# Reshaping a minibinder for a Roseivivax marinus effector binding protein

The target is a transcription activator, effector binding protein, from Roseivivax marinus.

Target sequence: MDLTLRHQPTQPYLALPVVCPWDAVAIATSVSAAFADLARRLASTGITPEGPPVAIYHRMDSGQFRASCARPVSEEDAEAAPDGLQVGVLPGGEVARMLHVGTYDRLPETHHALDTALRAEGREPGQPVWEVYLDDPARVPADRLRTEVVRPVGAAPATHTKNAT

Starting binder: MSEEEEKFLDEYEKKLDELRRLLNYLEDDLFYYQMYKAFNGENKPEDAVFIKDSYKIIEIAREFVESQKELVKELKK

The two are predicted to dock like this:
């Protein structure tokens, strides 16, 4: 499982929030429902997502699981967002990415591996962390599902060399 | 300010930065731990108090670090 560091632009998204107990069944049920509802709302307004579904983790309340179930969209569609959808932006700049192949219940291992690899590189993991679901679980066997775990790399001390070198 | 005072403030700031880094690592480890427990059916009510208190400690310590870094900035003018 390989760490990849890449620069990427900011990415606007439309989302529905999930707030539920820290329980595997509650999480799976709520997340599936949110993505289904988001798909219906985007379809009804003629918005075509620019990429796969994304779950964005907000770790501001340890008492409840909290995430944004999102689809990437154009800046234009984000600015014209339908009522009832959250509008946000995934951060640009350097991000760390690690591919998870397999069942979703093993995703914590990939999150841990990503964080461990970043610390070994002397890089500080940033916020938020998100998961990109590259495969549809209705169409791909669970042991072959591809999920990318992504997080920004926190600022290492600026080198102050600027790109003018 | 004296050379001794500047050196003290520089060393103090380095300690604050290290604490911030360690708090970030601890927060990430707690998130992974919490996710792992949920997905493996191992979350229990008694763990909730420990996890909640741990996040609260991190929050307070992070606020303290940022307050102290602002104080150092003011003292260096």
């Amino acid at each position: 499982m390989d760490l990849t560091l890449r620069h990427q632009p900011t990415q606007p998204y439309l989302a529905l929030p999930v707030v539920c107990p820290w329980d595997a069944v509650a999480i799976a049920t709520s997340v599936s429902a949110a993505f289904a509802d988001l798909a219906r709302r985007l379809a009804s307004t003629g918005i075509t997502p620019e990429g796969p579904p994304v779950a964005i983790y907000h770790r501001m309340d340890s008492g409840q699981f909290r995430a944004s179930c999102a689809r990437p969209v154009s800046e234009e569609d984000a600015e014209a967002a339908p009522d009832g959808l959250q509008v946000g932006v995934l951060p640009g700049g350097e991000v760390a990415r690690m591919l998870h192949v397999g069942t979703y219940d093993r995703l914590p291992e990939t999150h841990h591996a990503l964080d461990t690899a970043l610390r070994a590189e002397g890089r500080e993991p940033g916020q938020p962390v998100w998961e990109v679901y590259l495969d549809d679980p209705a169409r791909v066997p669970a042991d072959r599902l591809r999920t990318e775990v992504v997080r920004p790399v926190g600022a290492a001390p600026a080198t102050h060399t600027k790109n003018a070198t | 300010m004296s050379e001794e005072e500047e050196k003290f403030l520089d060393e103090y700031e380095k300690k604050l930065d290290e604490l911030r880094r360690l708090l970030n690592y601890l927060e990430d480890d707690l998130f992974y731990y919490q996710m792992y427990k949920a997905f493996n059916g191992e979350n229990k009510p008694e763990d909730a108090v420990f996890i909640k208190d741990s996040y609260k400690i991190i929050e307070i310590a992070r606020e303290f670090v940022e307050s102290q870094k602002e104080l150092v900035k003011e003292l260096k003018k």

Every structure and outcome here is computed, and none is measured.

## The middle of helix 1

The first mutant combines R20E, Y25F, F31L and Y32R. The takeaway is that predicted binding deteriorates. In the starting binder, Tyr25 rests on target Arg119, Phe31 on target Trp22, Tyr57 and Arg59, and Tyr32 on target His112, while Arg20 has no stable partner. Losing aromatic packing may hurt, but the mutant cannot be placed reliably, so the cause stays open.

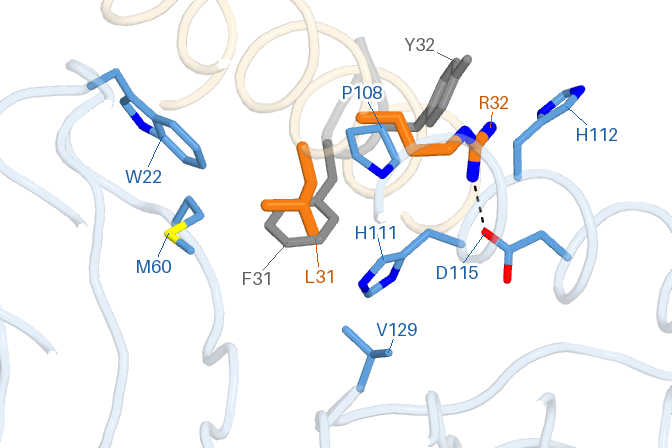
Y32R and F31L near target Trp22 and His112, with old side chains gray, new ones orange and target residues blue. Each close-up shows one of several predicted models, with close polar atoms joined by dashes; the description keeps to bonds found in a majority of the models.

Next, E27Y with A38G gives a large gain in predicted affinity. Binder Glu27 only grazed target Arg59, whereas Tyr27 lies against Arg59 and Met60 and hydrogen-bonds to the Met60 backbone. Binder Gly38 gives up most of alanine's contact with target Trp22, so tyrosine is the likelier contributor, though neither change is tested alone. Both enter the running best.

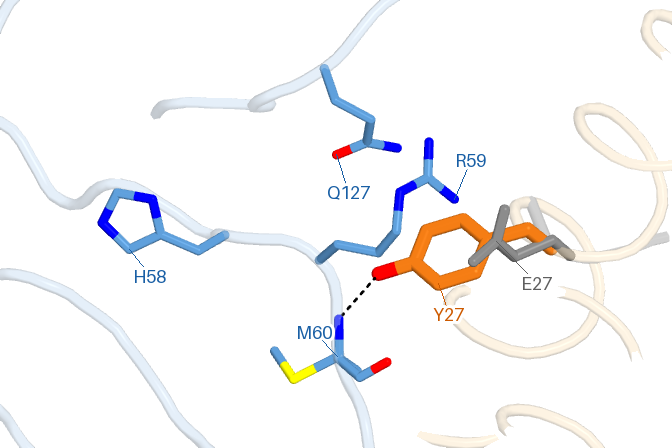
E27Y beside target Arg59 and Met60.

Y25K with D28F leaves the modelled hold far looser than that of the running best. Binder Tyr25 packed against target Arg119 and Pro125, and binder Asp28 formed a salt bridge with target Arg151. No dependable pose emerges, but phenylalanine cannot supply that charge pairing.

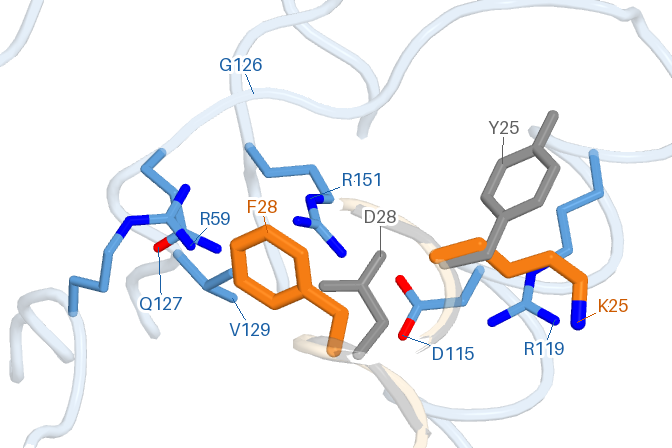
D28F and Y25K laid onto the earlier design's pose, near target Arg119 and Arg151.

## Both helices and the target surface around Met60

For R20M, F31N, M35F and R62E together, predicted binding deteriorates. Binder Met20 loses arginine's salt bridge to target Glu124, and the small, polar Asn31 keeps target Met60 but lets go of Trp22 and Tyr57. Binder Phe35 reaches target Tyr57 and Phe65, while Glu62 turns a repulsion with target Arg59 into a salt bridge. The pose shifts, and these gains apparently fail to cover the losses.

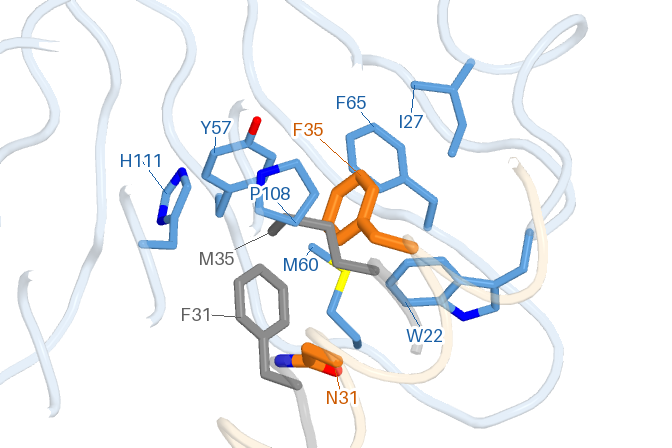
M35F and F31N among target Trp22, Tyr57, Met60 and Phe65.

Pairing Y25N with Y55F brings a large loss of predicted affinity. The changes remove the binder ring that lay on target Arg119 and a hydroxyl from the ring beside target Met60, Asp61 and Ser62. The mutant's placement is too uncertain to show which matters.

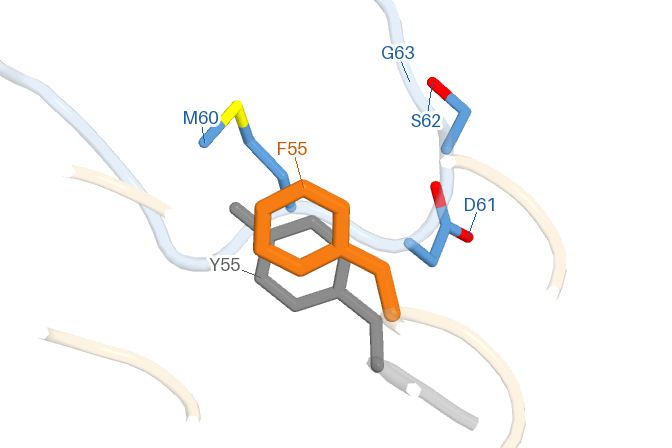
Y55F beside target Met60, Asp61 and Ser62.

Y32W with E59M leaves the computed hold much looser. Binder Trp32 trades target His112 for His111 and Val129 and hydrogen-bonds to Asp115, while Met59 loses glutamate's faint touch on target Arg59. Elsewhere, binder Arg20 loses its salt bridge and Gln34 its hydrogen bond to the backbone of target Gly63. The tryptophan looks well accommodated, so the contacts do not readily explain so large a drop.

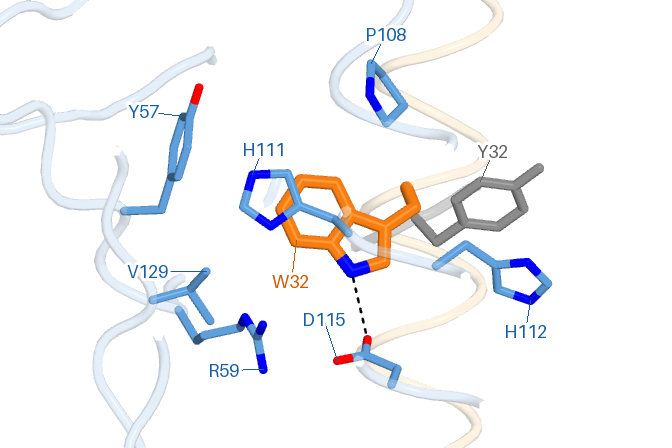
Y32W among target Pro108, His111, Asp115 and Val129.

## Binder residues facing target Arg119 and Arg59

The takeaway for Y25W with Y27S is that predicted binding deteriorates sharply. Binder Trp25 keeps the contacts with target Arg119 but not Pro125. Binder Ser27 has no lasting partner, probably being too short to reach target Arg59 and Met60 as tyrosine did.

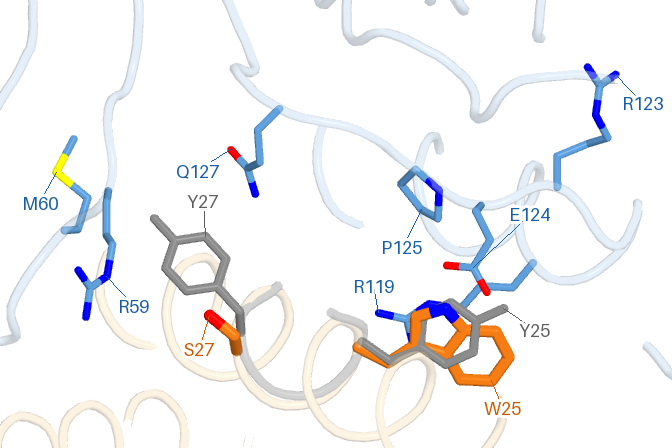
Y25W and Y27S with target Arg59, Met60, Arg119 and Pro125.

Combining N24Q, Y25F, G38P and K52G produces a large loss of expected affinity. Binder Asn24 had hydrogen-bonded to target Glu124 and Tyr25 had leaned on target Arg119, while Gly38 and Lys52 only brushed the target. Proline may distort the end of helix 1, but there is no trustworthy pose to check this against.

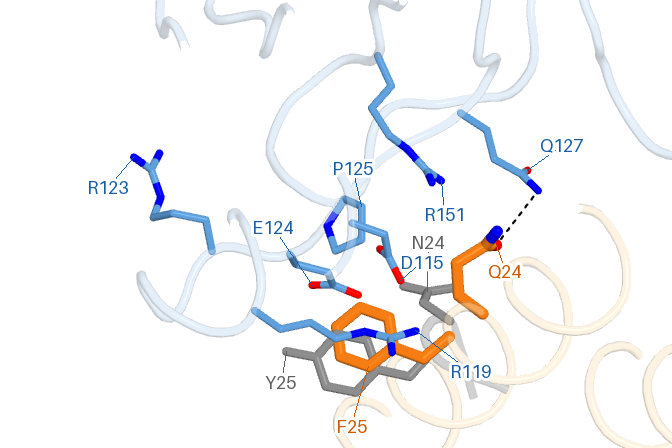
Y25F and N24Q near target Arg119, Glu124 and Pro125.

Y27F with R62K leaves the predicted grip far looser. Binder Phe27 still meets target Arg59 but loses both the packing and the backbone hydrogen bond at Met60. Binder Lys62 drops arginine's contact with target Arg59. This suggests that the tyrosine hydroxyl matters, although the lysine may share the blame.

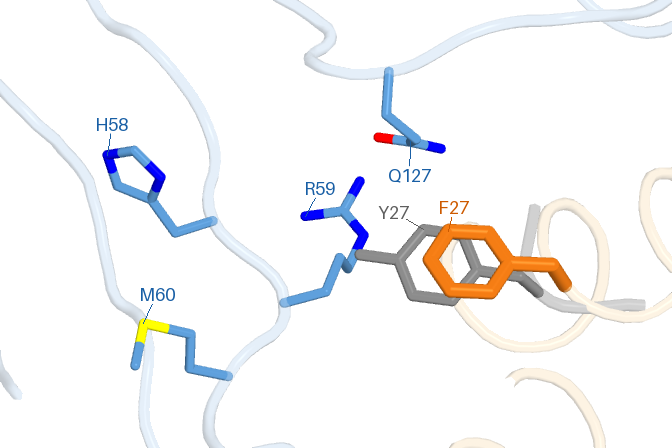
Y27F beside target Arg59 and Met60.

## Along helix 1, from target Glu124 to Trp22

With Y25H, Y32W, G38V and D47V, predicted binding improves. Binder His25 keeps the contacts with target Arg119 and adds a hydrogen bond to Glu124. The broad ring of binder Trp32 spans target Tyr57, Pro108, His111 and Val129. Binder Val38 settles against target Trp22, Asp23 and Ala24, which glycine only skimmed, and Val47 has no consistent partner.

Y32W also appeared in a losing mutant, so its value plausibly depends on the accompanying changes and on the pose, which shifts here. All four changes join the running best.

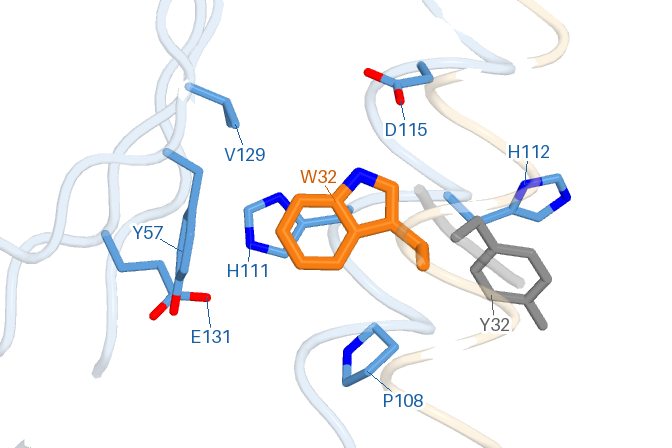
Y32W among target Tyr57, Pro108, His111 and Val129.

R21E with D29E gives a loss of predicted affinity. Binder Arg21 formed a salt bridge with target Glu124, where Glu21 now sets acid against acid. Binder Glu29 hydrogen-bonds to target His112 in place of aspartate's bridge to Arg119. Poorer charge matching is a reasonable explanation.

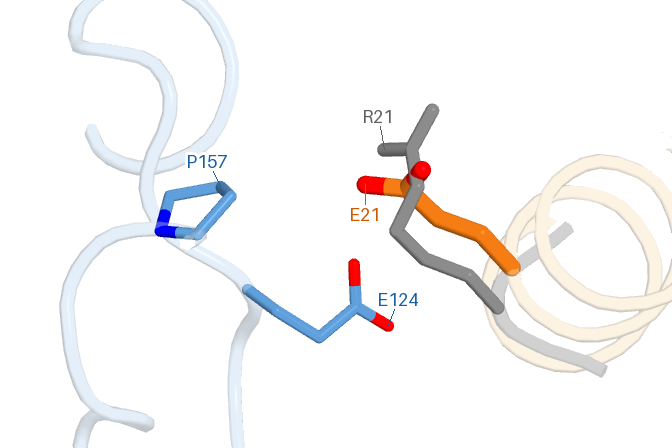
R21E near target Glu124 and Pro157.

Y27E, W32Y, M35Q and F39L leave the modelled hold looser. Binder Glu27 loses target Met60, and Tyr32 leaves target Tyr57, Pro108 and Val129 while hydrogen-bonding to Asp115 and Arg151. Binder Gln35 loses methionine's contacts with target Tyr57 and Phe65, and Leu39 exchanges target Ala24 and Ile27 for Pro108. The added polar contacts seem a poor substitute for hydrophobic packing.

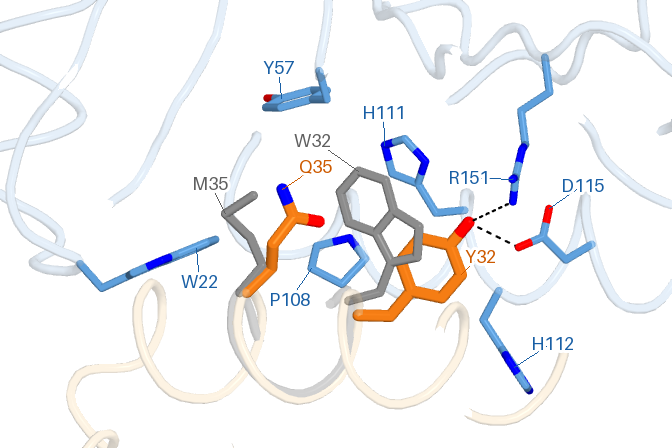
W32Y and M35Q near target Trp22, Tyr57, Asp115 and Arg151.

## The interface rim and helix 2

For E13M with E59G, predicted binding holds steady. Binder Glu13 scarcely reached target Asn163 and Thr165, and Glu59 sat against the like-charged target Asp61. Neither replacement finds a regular partner, suggesting that those contacts contribute little overall. The running best stays unchanged.

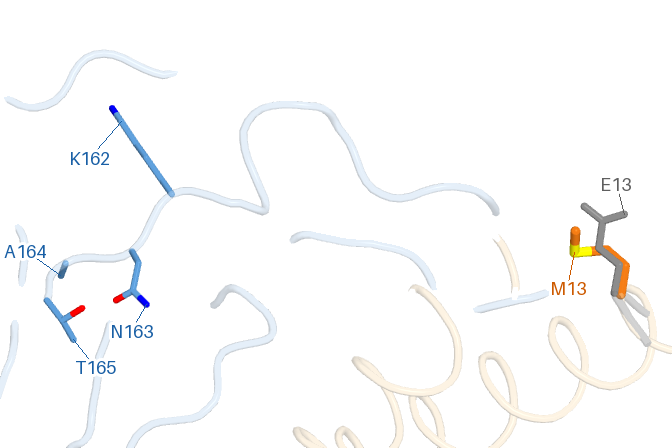
E13M near target Asn163 and Thr165.

D17V, Q34M, Y55K and K76E together bring a large loss of computed affinity. Binder Met34 lies on target Trp22 as glutamine did, and the other positions lack stable target contacts before and after, so local contacts explain little. The damage may be indirect: binder His25 loses its backbone hydrogen bond with target Arg119, and Tyr27 its bond to the backbone of target Met60.

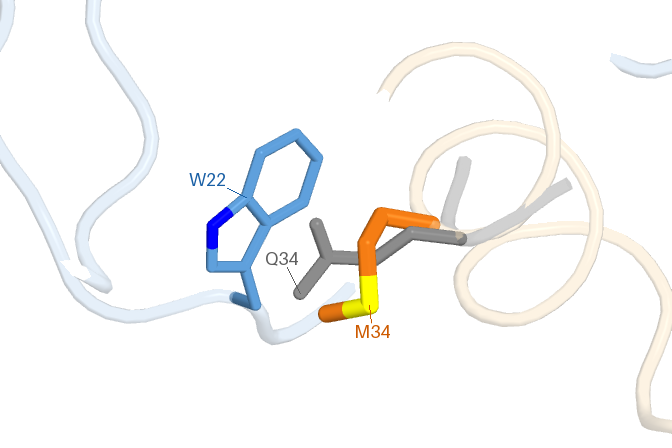
Q34M beside target Trp22.

F39L with Y55F leaves the predicted hold tighter. Binder Leu39 keeps target Ile27 and Asp105 and swaps Ala24 for Pro108. Binder Phe55 rests on target Ser62, whereas Tyr55 had no steady contact in the running best, and binder Asn40 gains a hydrogen bond to the backbone of target Asp105. Each change appeared earlier in a losing mutant, so context probably matters again. Both are kept.

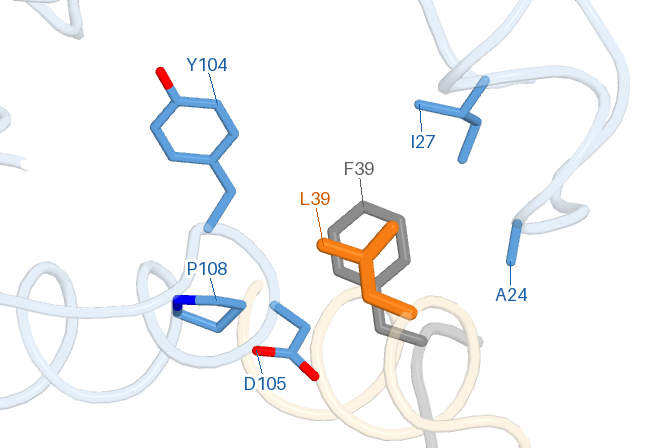
F39L among target Ala24, Ile27, Asp105 and Pro108.

## The whole interface

The overall best design carries Y25H, E27Y, Y32W, A38V, F39L, D47V and Y55F. It is predicted to bind far better than the start, with a confidently modelled interface.

Final binder: MSEEEEKFLDEYEKKLDELRRLLNHLYDDLFWYQMYKVLNGENKPEVAVFIKDSFKIIEIAREFVESQKELVKELKK

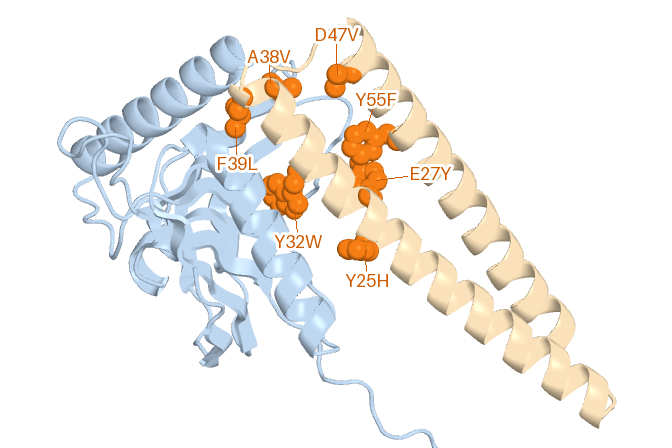
The final complex, with the target pale blue, the binder pale orange and side chains that differ from the start as orange spheres.

The predictions favor a hydrophobic face on binder helix 1: Phe31, Trp32 and Met35 over the target surface formed by Trp22, Tyr57, Met60 and Pro108, extended by aliphatic Val38 and Leu39, with Phe55 at the rim. Around it they favor binder Tyr27, which both packs and bonds to the backbone at target Met60, His25 against target Arg119, and acidic Asp28 facing target Arg151.

They disfavor mutants that replace binder Tyr27, put polar amides at 31 or 35, place an acid at 21 beside target Glu124, or introduce proline at 38. Because every change came with others, these preferences are best supported as combinations.